Interviewer: What surface of the target does the binder cover?

Designer: The target is a VOC family protein from Paracoccus. The binder, a nanobody, covers a patch of strands, loops and a short stretch of helix, rich in methionines and aromatic side chains. All structures and outcomes here come from computation, not from experiment.

Interviewer: The target sequence is: MQFIPYLSFQGECRPAFTTYAEIFDGTLELMPFSDMPPGDGMPSLPPEQAGWIMHGSVTLPDGGLLMGADMPPQFGGERMAGASVAISLPSPAEVNRVFDALKVDAQTIAMEVGPTFFSPAFGMLTDRFGTSWMIMTEPQ

The starting nanobody is: QVQLVESGGGLVRTGGSLRLSCAASGSIYRFPVSKWYRQAPGLQREWIATILPGGGTFYASSVEGRFTGSRENEETVYLYLNNLEPEDTAVYYCEVFDIKTKENYWGQGTQVTVSS

In silico complex, binder last:
């Protein structure tokens, strides 16, 4: 059994997952709505949603998986809220590297990386794509 | 070798409700898009609902407001049929798109019969 984050975007999925694949050294797969097989039940998207991603994933070297999509609002899609993706990394150096990469043009920096009672390096942010992260050092 | 099993059909009176289910062999995250179709005797197969990854849904006008599709766990997609009418009598099929093979797969169907 695995818990896999499924992230909801409204046009940001491709640049977000491209960025995450680079930061985490992962393998990117993206499937736009335009690549759907022909058939009923997929009405035309308006021009502003051209190239939106129907399904995307980043597969990490350790086998971990991050998934997401551009979820059109006319079909019930909503922006992400009320949840964070938590990451444990091997060292404070890795925590700082990943945090600094994600904080470029971040929407909110809730906590800059610093020591806490439970971790020598912990930070919290919502990145420029709307994904909220908690990034910390692995427990020993 | 994707195998889909629809279930939950049956006989119901006008105004009644049913819940159809579509179980796929394997993880539902391998099948990010699911669709429901129906076929009444002597008519063409009609698309009725699409369930997108992350829970987005949309419906044919003939069923909008009465039917609700959802993905409630990794293996099963549901279609809730409410306020059923005799015109809803049909065999109901689910279709999934397999992200690995890039092909669509169909179930064998489940019969819904609505009596007046």
């Amino acid at each position: 059994m695995q818990f896999i984050p499924y992230l909801s975007f409204q046009g940001e999925c491709r640049p977000a997952f491209t960025t995450y694949a680079e930061i985490f050294d992962g393998t990117l797969e993206l499937m736009p709505f335009s690549d759907m097989p022909p058939g009923d039940g997929m009405p035309s998207l308006p021009p502003e949603q051209a190239g939106w991603i129907m399904h995307g994933s980043v597969t990490l070297p350790d086998g971990g998986l991050l998934m997401g999509a551009d979820m059109p609002p006319q079909f019930g899609g909503e922006r992400m809220a009320g949840a964070s993706v938590a990451i444990s990394l091997p060292s404070p150096a890795e925590v700082n590297r990943v945090f600094d990469a994600l904080k470029v043009d971040a929407q909110t920096i809730a906590m800059e990386v610093g020591p806490t009672f439970f971790s020598p390096a912990f930070g919290m942010l919502t990145d420029r794509f709307g994904t909220s992260w908690m990034i910390m050092t692995e427990p020993q | 070798q994707v195998q889909l099993v629809e279930s939950g059909g049956g006989l119901v009176r006008t105004g009644g409700s049913l819940r159809l289910s579509c179980a796929a062999s394997g993880s539902i995250y391998r099948f990010p898009v699911s669709k429901w179709y129906r076929q009444a005797p002597g008519l063409q197969r009609e698309w009725i609902a699409t369930i997108l990854p992350g829970g987005g849904t949309f419906y044919a006008s003939s069923v909008e407001g009465r039917f609700t599709g959802s993905r409630e766990n990794e293996e099963t997609v549901y279609l809730y049929l409410n306020n059923l009418e005799p015109e809803d009598t049909a065999v109901y099929y689910c279709e999934v798109f397999d992200i690995k093979t890039k092909e669509n797969y169909w179930g064998q169907g489940t019969q819904v019969t609505v009596s007046s």

Numbering runs sequentially along each chain, with no antibody scheme. With this design as the reference, what does Pro32Ser/Pro53Phe do?

Designer: Pro32 in CDR1 rests on target His55, and Pro53 in CDR2 on target Tyr6 and Met54. The mutant ranks worse. Ser32 has no stable contact, while Phe53 meets target Tyr6, His55 and Met67 but leaves Met54. Either lost proline could be responsible.

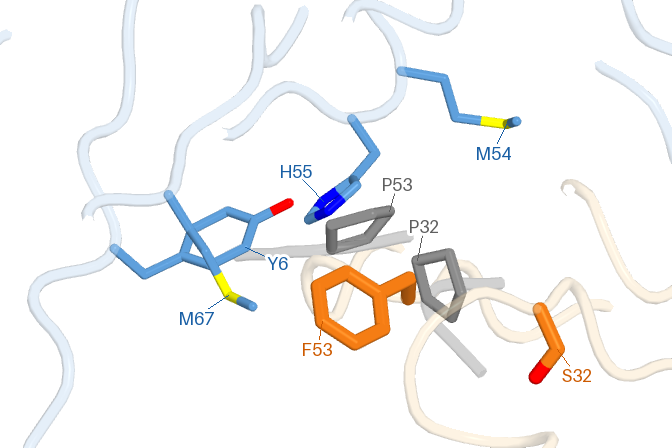
Pro32Ser/Pro53Phe beside target Tyr6, Met54, His55 and Met67, with old side chains gray, new ones orange and target residues blue. Each close-up shows one of several predicted models, with close polar atoms joined by dashes; the discussion ignores those that don't recur across predictions.

Interviewer: What about Thr57Val?

Designer: This CDR2 threonine only grazes target Phe75. The ranking is essentially unchanged, so the reference stays. Valine grazes the same ring, suggesting that the hydroxyl matters little.

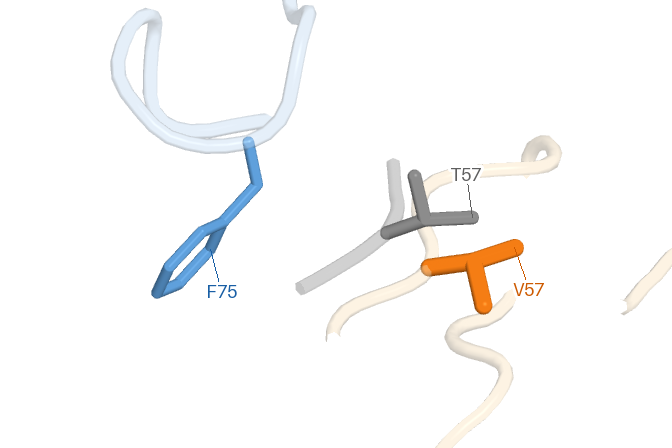
Thr57Val beside target Phe75.

Interviewer: And Gly54Leu/Gly56Leu/Phe58Tyr?

Designer: All are in CDR2. Gly54 brushes target Tyr6 and Met71, Gly56 brushes target Phe75, and Phe58 lies against target Gly41, Met42, Pro43 and Phe75. Predicted binding is weaker, and the complex is too uncertain to read contacts from. Leucines may crowd the loop where glycines fit, but no mutation is isolated.

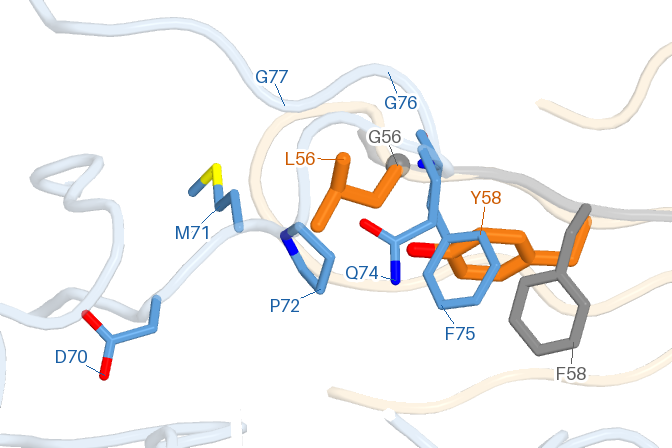
Gly56Leu and Phe58Tyr, overlaid on the reference pose, near target Met71, Gln74 and Phe75.

Interviewer: How does Tyr29Asn/Ile99Trp fare?

Designer: Tyr29 in CDR1 touches target Met67, and Ile99 in CDR3 touches target His55. This mutant ranks better and becomes the reference. Asn29 has no lasting contact, but Trp99 spans target Met31 and His55. A broad indole suits methionine and histidine partners, which may explain the gain, though Asn29 could contribute.

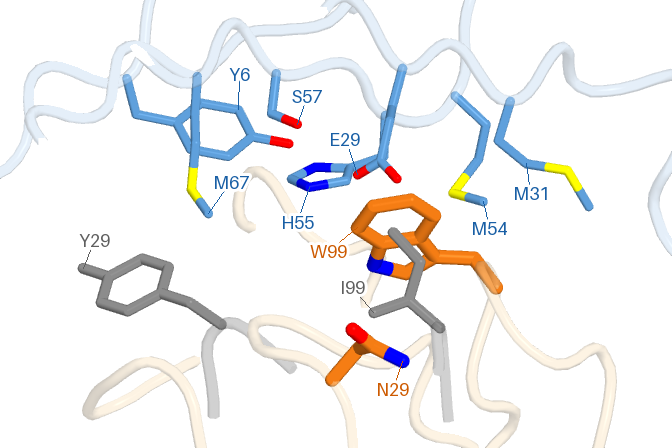
Tyr29Asn/Ile99Trp with target Met31, His55 and Met67.

Interviewer: What happens with Phe58Leu/Phe97Lys/Trp99Arg?

Designer: Phe58 covers target Gly41 to Pro43. Phe97, in CDR3, touches target Met31, Met36 and Pro37, and Trp99 touches target Met31 and His55. Predicted affinity is about the same, so the reference stands. Arg99 keeps those partners, adding a salt bridge to target Glu29 and a hydrogen bond to target Ser57. Leu58 meets target Pro43 and Phe75, and Lys97 only target Met36. Polar gains may offset lost packing.

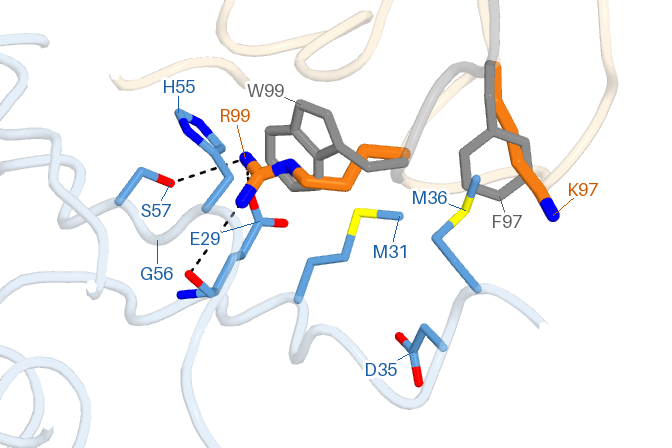
Phe97Lys and Trp99Arg with target Glu29, Met31, Met36, His55 and Ser57.

Interviewer: And Phe58Val alone?

Designer: It replaces the ring lying along target Gly41, Met42 and Pro43. The mutation is predicted to boost binding and is carried forward. Val58 touches target Pro43 and Phe75. That phenylalanine also gains contact with binder Leu52 and a backbone hydrogen bond with binder Thr57. The smaller side chain probably lets CDR2 settle against it.

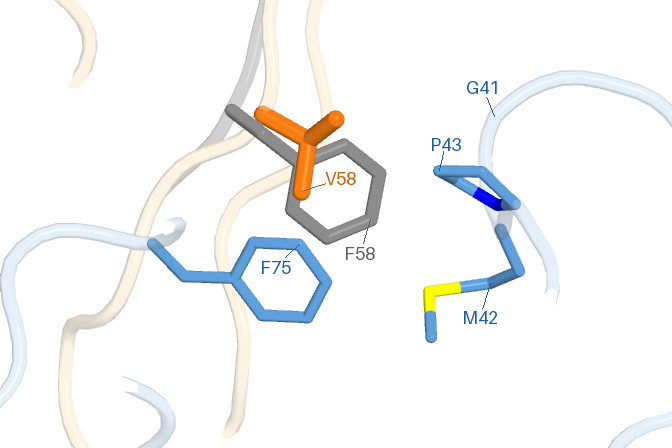
Phe58Val with target Gly41, Met42, Pro43 and Phe75.

Interviewer: Where does Pro53Leu/Phe97Arg/Lys102Glu land?

Designer: Pro53 now sits on target Met54 and His55, Phe97 on target Met36 and Pro37, and CDR3's Lys102 on target Met31. The mutant ranks far lower. Arg97 keeps its partners, Leu53 trades target Met54 for Tyr6, and Glu102 falls out of contact. Binder Thr50 also loses its hydrogen bond to target Gly41. Glutamate may be unwelcome near target Asp35, but the blame cannot be divided.

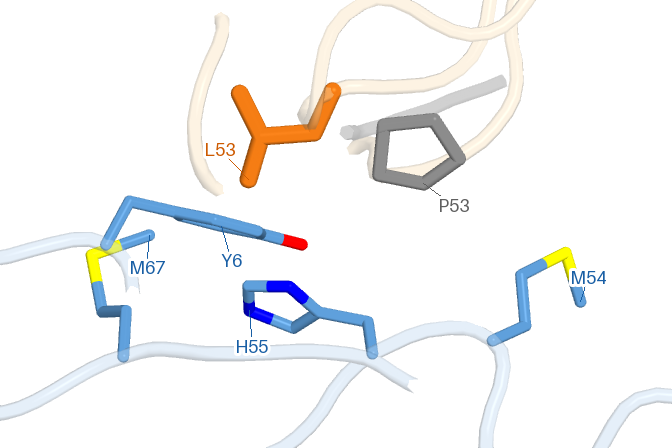
Pro53Leu with target Tyr6, Met54, His55 and Met67.

Interviewer: What does Pro53Asp do by itself?

Designer: It removes the proline ring from target Met54 and His55. Predicted affinity is lower, even though Asp53 hydrogen bonds to target Tyr6 and His55. The Met54 contact goes, and the new bonds probably fail to repay the cost of partly burying a charge and loosening the loop.

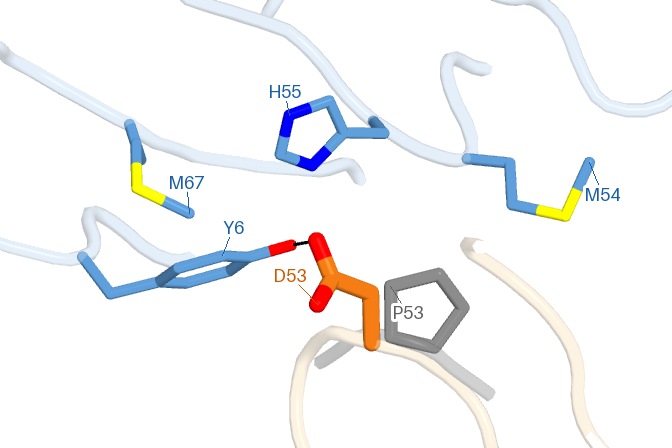
Pro53Asp with target Tyr6, Met54, His55 and Met67.

Interviewer: How about Arg30Phe/Val33Thr/Leu52Ile?

Designer: In CDR1, Arg30 skims target Ile4 and Leu65, and Val33 contacts target Met36 and Met54. Leu52 in CDR2 nestles among target Phe33, Met42, Met54 and Phe75. Predicted binding is much weaker. Phe30 gains target Leu65 and Met67, but Thr33 loses target Met54, and Ile52 loses target Met42 and Phe75. Poorer filling of that hydrophobic cluster is a plausible cause.

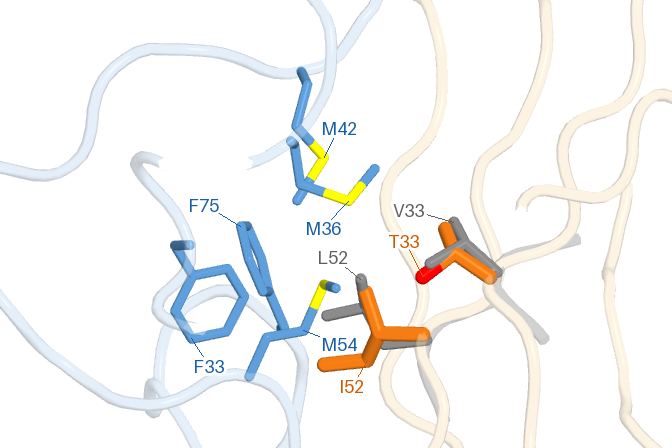
Val33Thr and Leu52Ile with target Phe33, Met36, Met42, Met54 and Phe75.

Interviewer: And Leu52Trp/Trp99Thr?

Designer: Leu52 occupies that same cluster, while Trp99 covers target Met31 and His55. The pair ranks worse, and the binder shifts on the target. Trp52 misses target Phe33, Thr99 misses target His55, and the backbone bond to target Phe75 disappears. Tryptophan may be too large at one site, threonine too small at the other, or both.

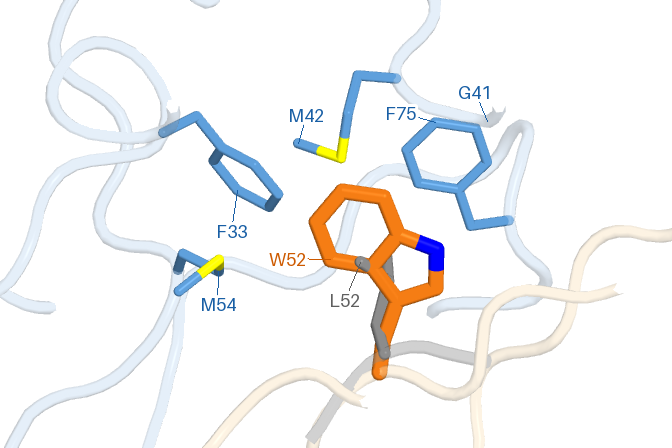
Leu52Trp with target Phe33, Gly41, Met42, Met54 and Phe75.

Interviewer: What comes of Phe97Ser?

Designer: Phe97 leans on target Met36 and Pro37. This change is predicted to diminish binding. Serine holds neither partner and the binder moves, so the position seems to need enough side chain to reach that loop.

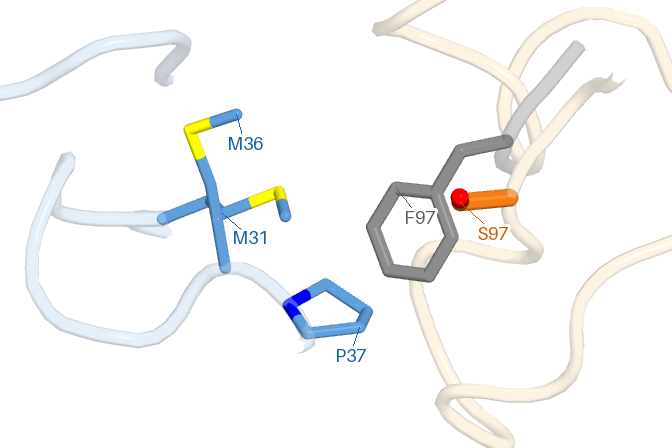
Phe97Ser with target Met31, Met36 and Pro37.

Interviewer: And Leu52Val?

Designer: Leucine touches target Phe33, Met42, Met54 and Phe75, and with valine the design ranks far worse. Only the Phe75 contact survives, and binder Thr57 loses its backbone bond to that residue. Valine is also hydrophobic, but apparently too short to fill the cluster.

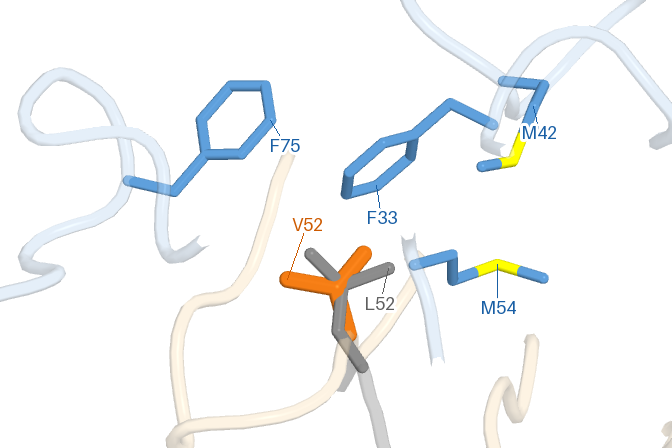
Leu52Val with target Phe33, Met42, Met54 and Phe75.

Interviewer: What is the effect of Gly54Pro?

Designer: The glycine makes only light contact with target Tyr6 and Met71. Predicted affinity is much lower. Pro54 presses on both, but the rest of CDR2 loses contacts with target Met54 and His55, along with the backbone bond to target Phe75. Proline's restricted backbone probably distorts the loop.

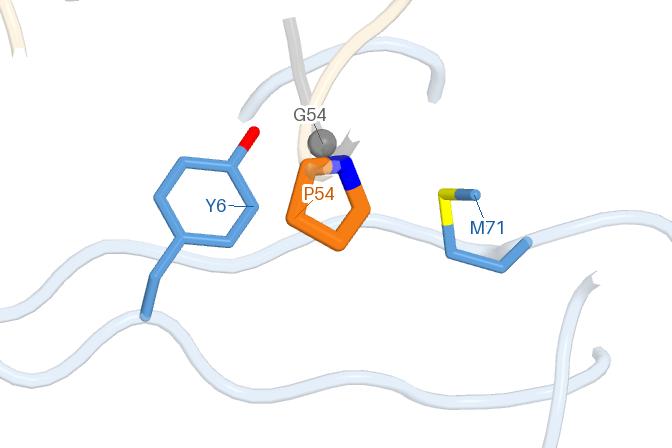
Gly54Pro with target Tyr6 and Met71.

Interviewer: How does Lys35Leu compare?

Designer: Lys35, at the end of CDR1, donates a hydrogen bond to the backbone of target Asp40. The mutant ranks lower. Leucine's side chain cannot make that bond and finds no other stable contact, which likely accounts for the drop.

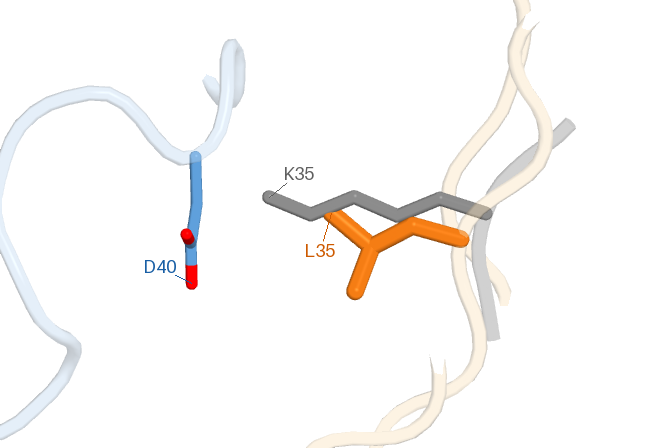
Lys35Leu beside target Asp40.

Interviewer: What about Val33Ile/Pro53Leu/Phe97Ile?

Designer: Val33 touches target Met36 and Met54, Pro53 target Met54 and His55, and Phe97 target Met36 and Pro37. Together the mutations are predicted to diminish binding sharply. Ile33 keeps its partners, Leu53 touches only target Tyr6, and Ile97 loses contact. Given the other substitutions at 53, I suspect the lost proline, though this mutant cannot establish that.

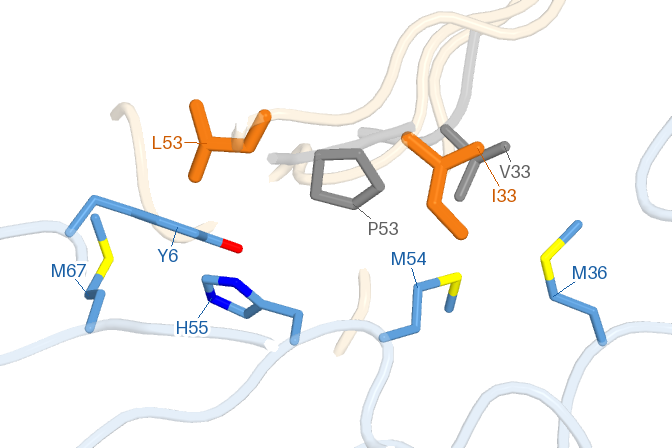
Val33Ile and Pro53Leu with target Tyr6, Met36, Met54, His55 and Met67.

Interviewer: And Pro53Ile?

Designer: Here isoleucine replaces the proline on target Met54 and His55, with no other change. It ranks worse. Ile53 meets target Tyr6 and His55 but leaves Met54, and binder Trp99 loses target His55. Hydrophobicity seems insufficient, and proline's compact, rigid shape is probably what fits.

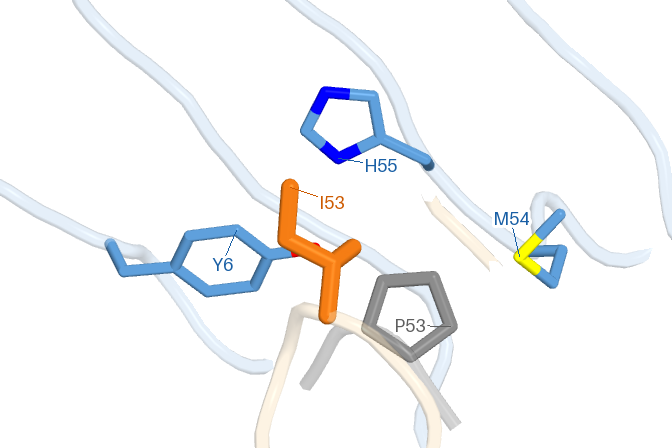
Pro53Ile with target Tyr6, Met54 and His55.

Interviewer: What does Phe31Val/Pro53Leu/Trp99Tyr give?

Designer: Phe31 in CDR1 contacts target His55 and Met67, Pro53 target Met54 and His55, and Trp99 target Met31 and His55. Predicted binding is weaker. Val31 loses contact, Leu53 touches only target Tyr6, and Tyr99 only target Met31. All of them let go of target His55, a likely cost even though binder Pro32 picks it up.

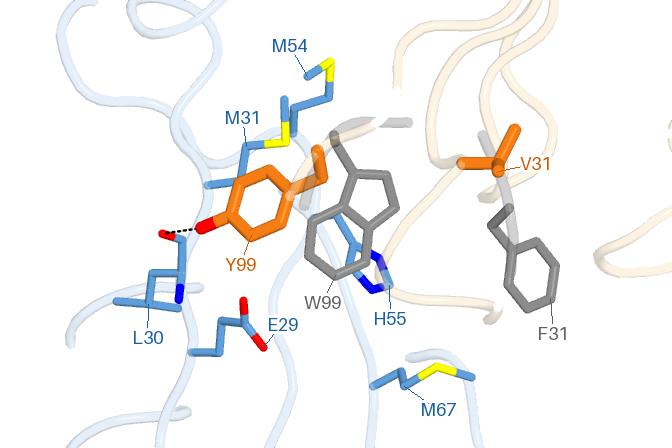
Phe31Val and Trp99Tyr with target Met31, His55 and Met67.

Interviewer: And Leu52Phe/Gly54Ser/Phe97Ile?

Designer: Leu52 sits among target Phe33, Met42, Met54 and Phe75, Gly54 brushes target Tyr6 and Met71, and Phe97 touches target Met36 and Pro37. This mutant ranks higher and becomes the reference. Phe52 keeps the whole cluster, Ser54 rests against target Tyr6 and Met71, and Ile97 holds target Met36. Binder Lys102 gains a hydrogen bond to the backbone of target Asp35. A phenyl ring may fill the cluster better, and serine may add contact without straining the loop, but neither is tested alone.

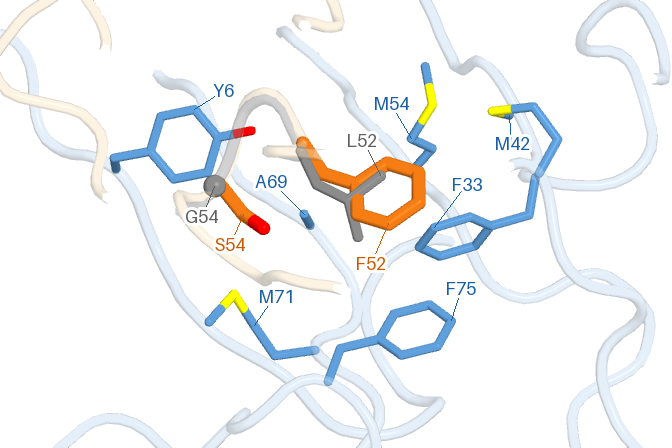
Leu52Phe and Gly54Ser with target Tyr6, Phe33, Met42, Met54, Met71 and Phe75.

Interviewer: Which design is best overall?

Designer: That one, carrying Tyr29Asn/Leu52Phe/Gly54Ser/Phe58Val/Phe97Ile/Ile99Trp. It ranks far better than the start, with a confidently predicted interface.

Its sequence is: QVQLVESGGGLVRTGGSLRLSCAASGSINRFPVSKWYRQAPGLQREWIATIFPSGGTVYASSVEGRFTGSRENEETVYLYLNNLEPEDTAVYYCEVIDWKTKENYWGQGTQVTVSS

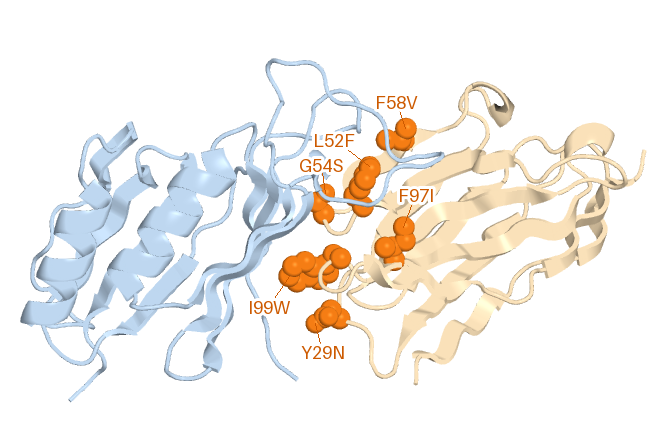
The whole final complex, with the target pale blue, the binder pale orange and side chains that differ from the start as orange spheres.

Interviewer: So what does this target want from a binder?

Designer: The predictions favor a well-fitted CDR2. Binder position 52 should fill the cluster of target Phe33, Met42, Met54 and Phe75, as leucine and phenylalanine do. They favor proline at 53, glycine or serine at 54, and a compact valine at 58, with the backbone of 57 bonded to target Phe75.

Around that core, the best design uses Phe31 and Trp99 to cover target His55, and a side chain at 97 that reaches target Met36. Binder Lys35 and Thr50 hydrogen bond to the backbone of target Asp40 and Gly41, where framework Trp47 also rests. Binder Lys100 forms a salt bridge with target Glu29, though it is never varied.

The predictions disfavor valine at 52, replacing Pro53, proline at 54, leucine at 35 and serine at 97. Isoleucine or tryptophan at 52 and leucines at 54 and 56 also look unpromising, but appear only alongside other mutations.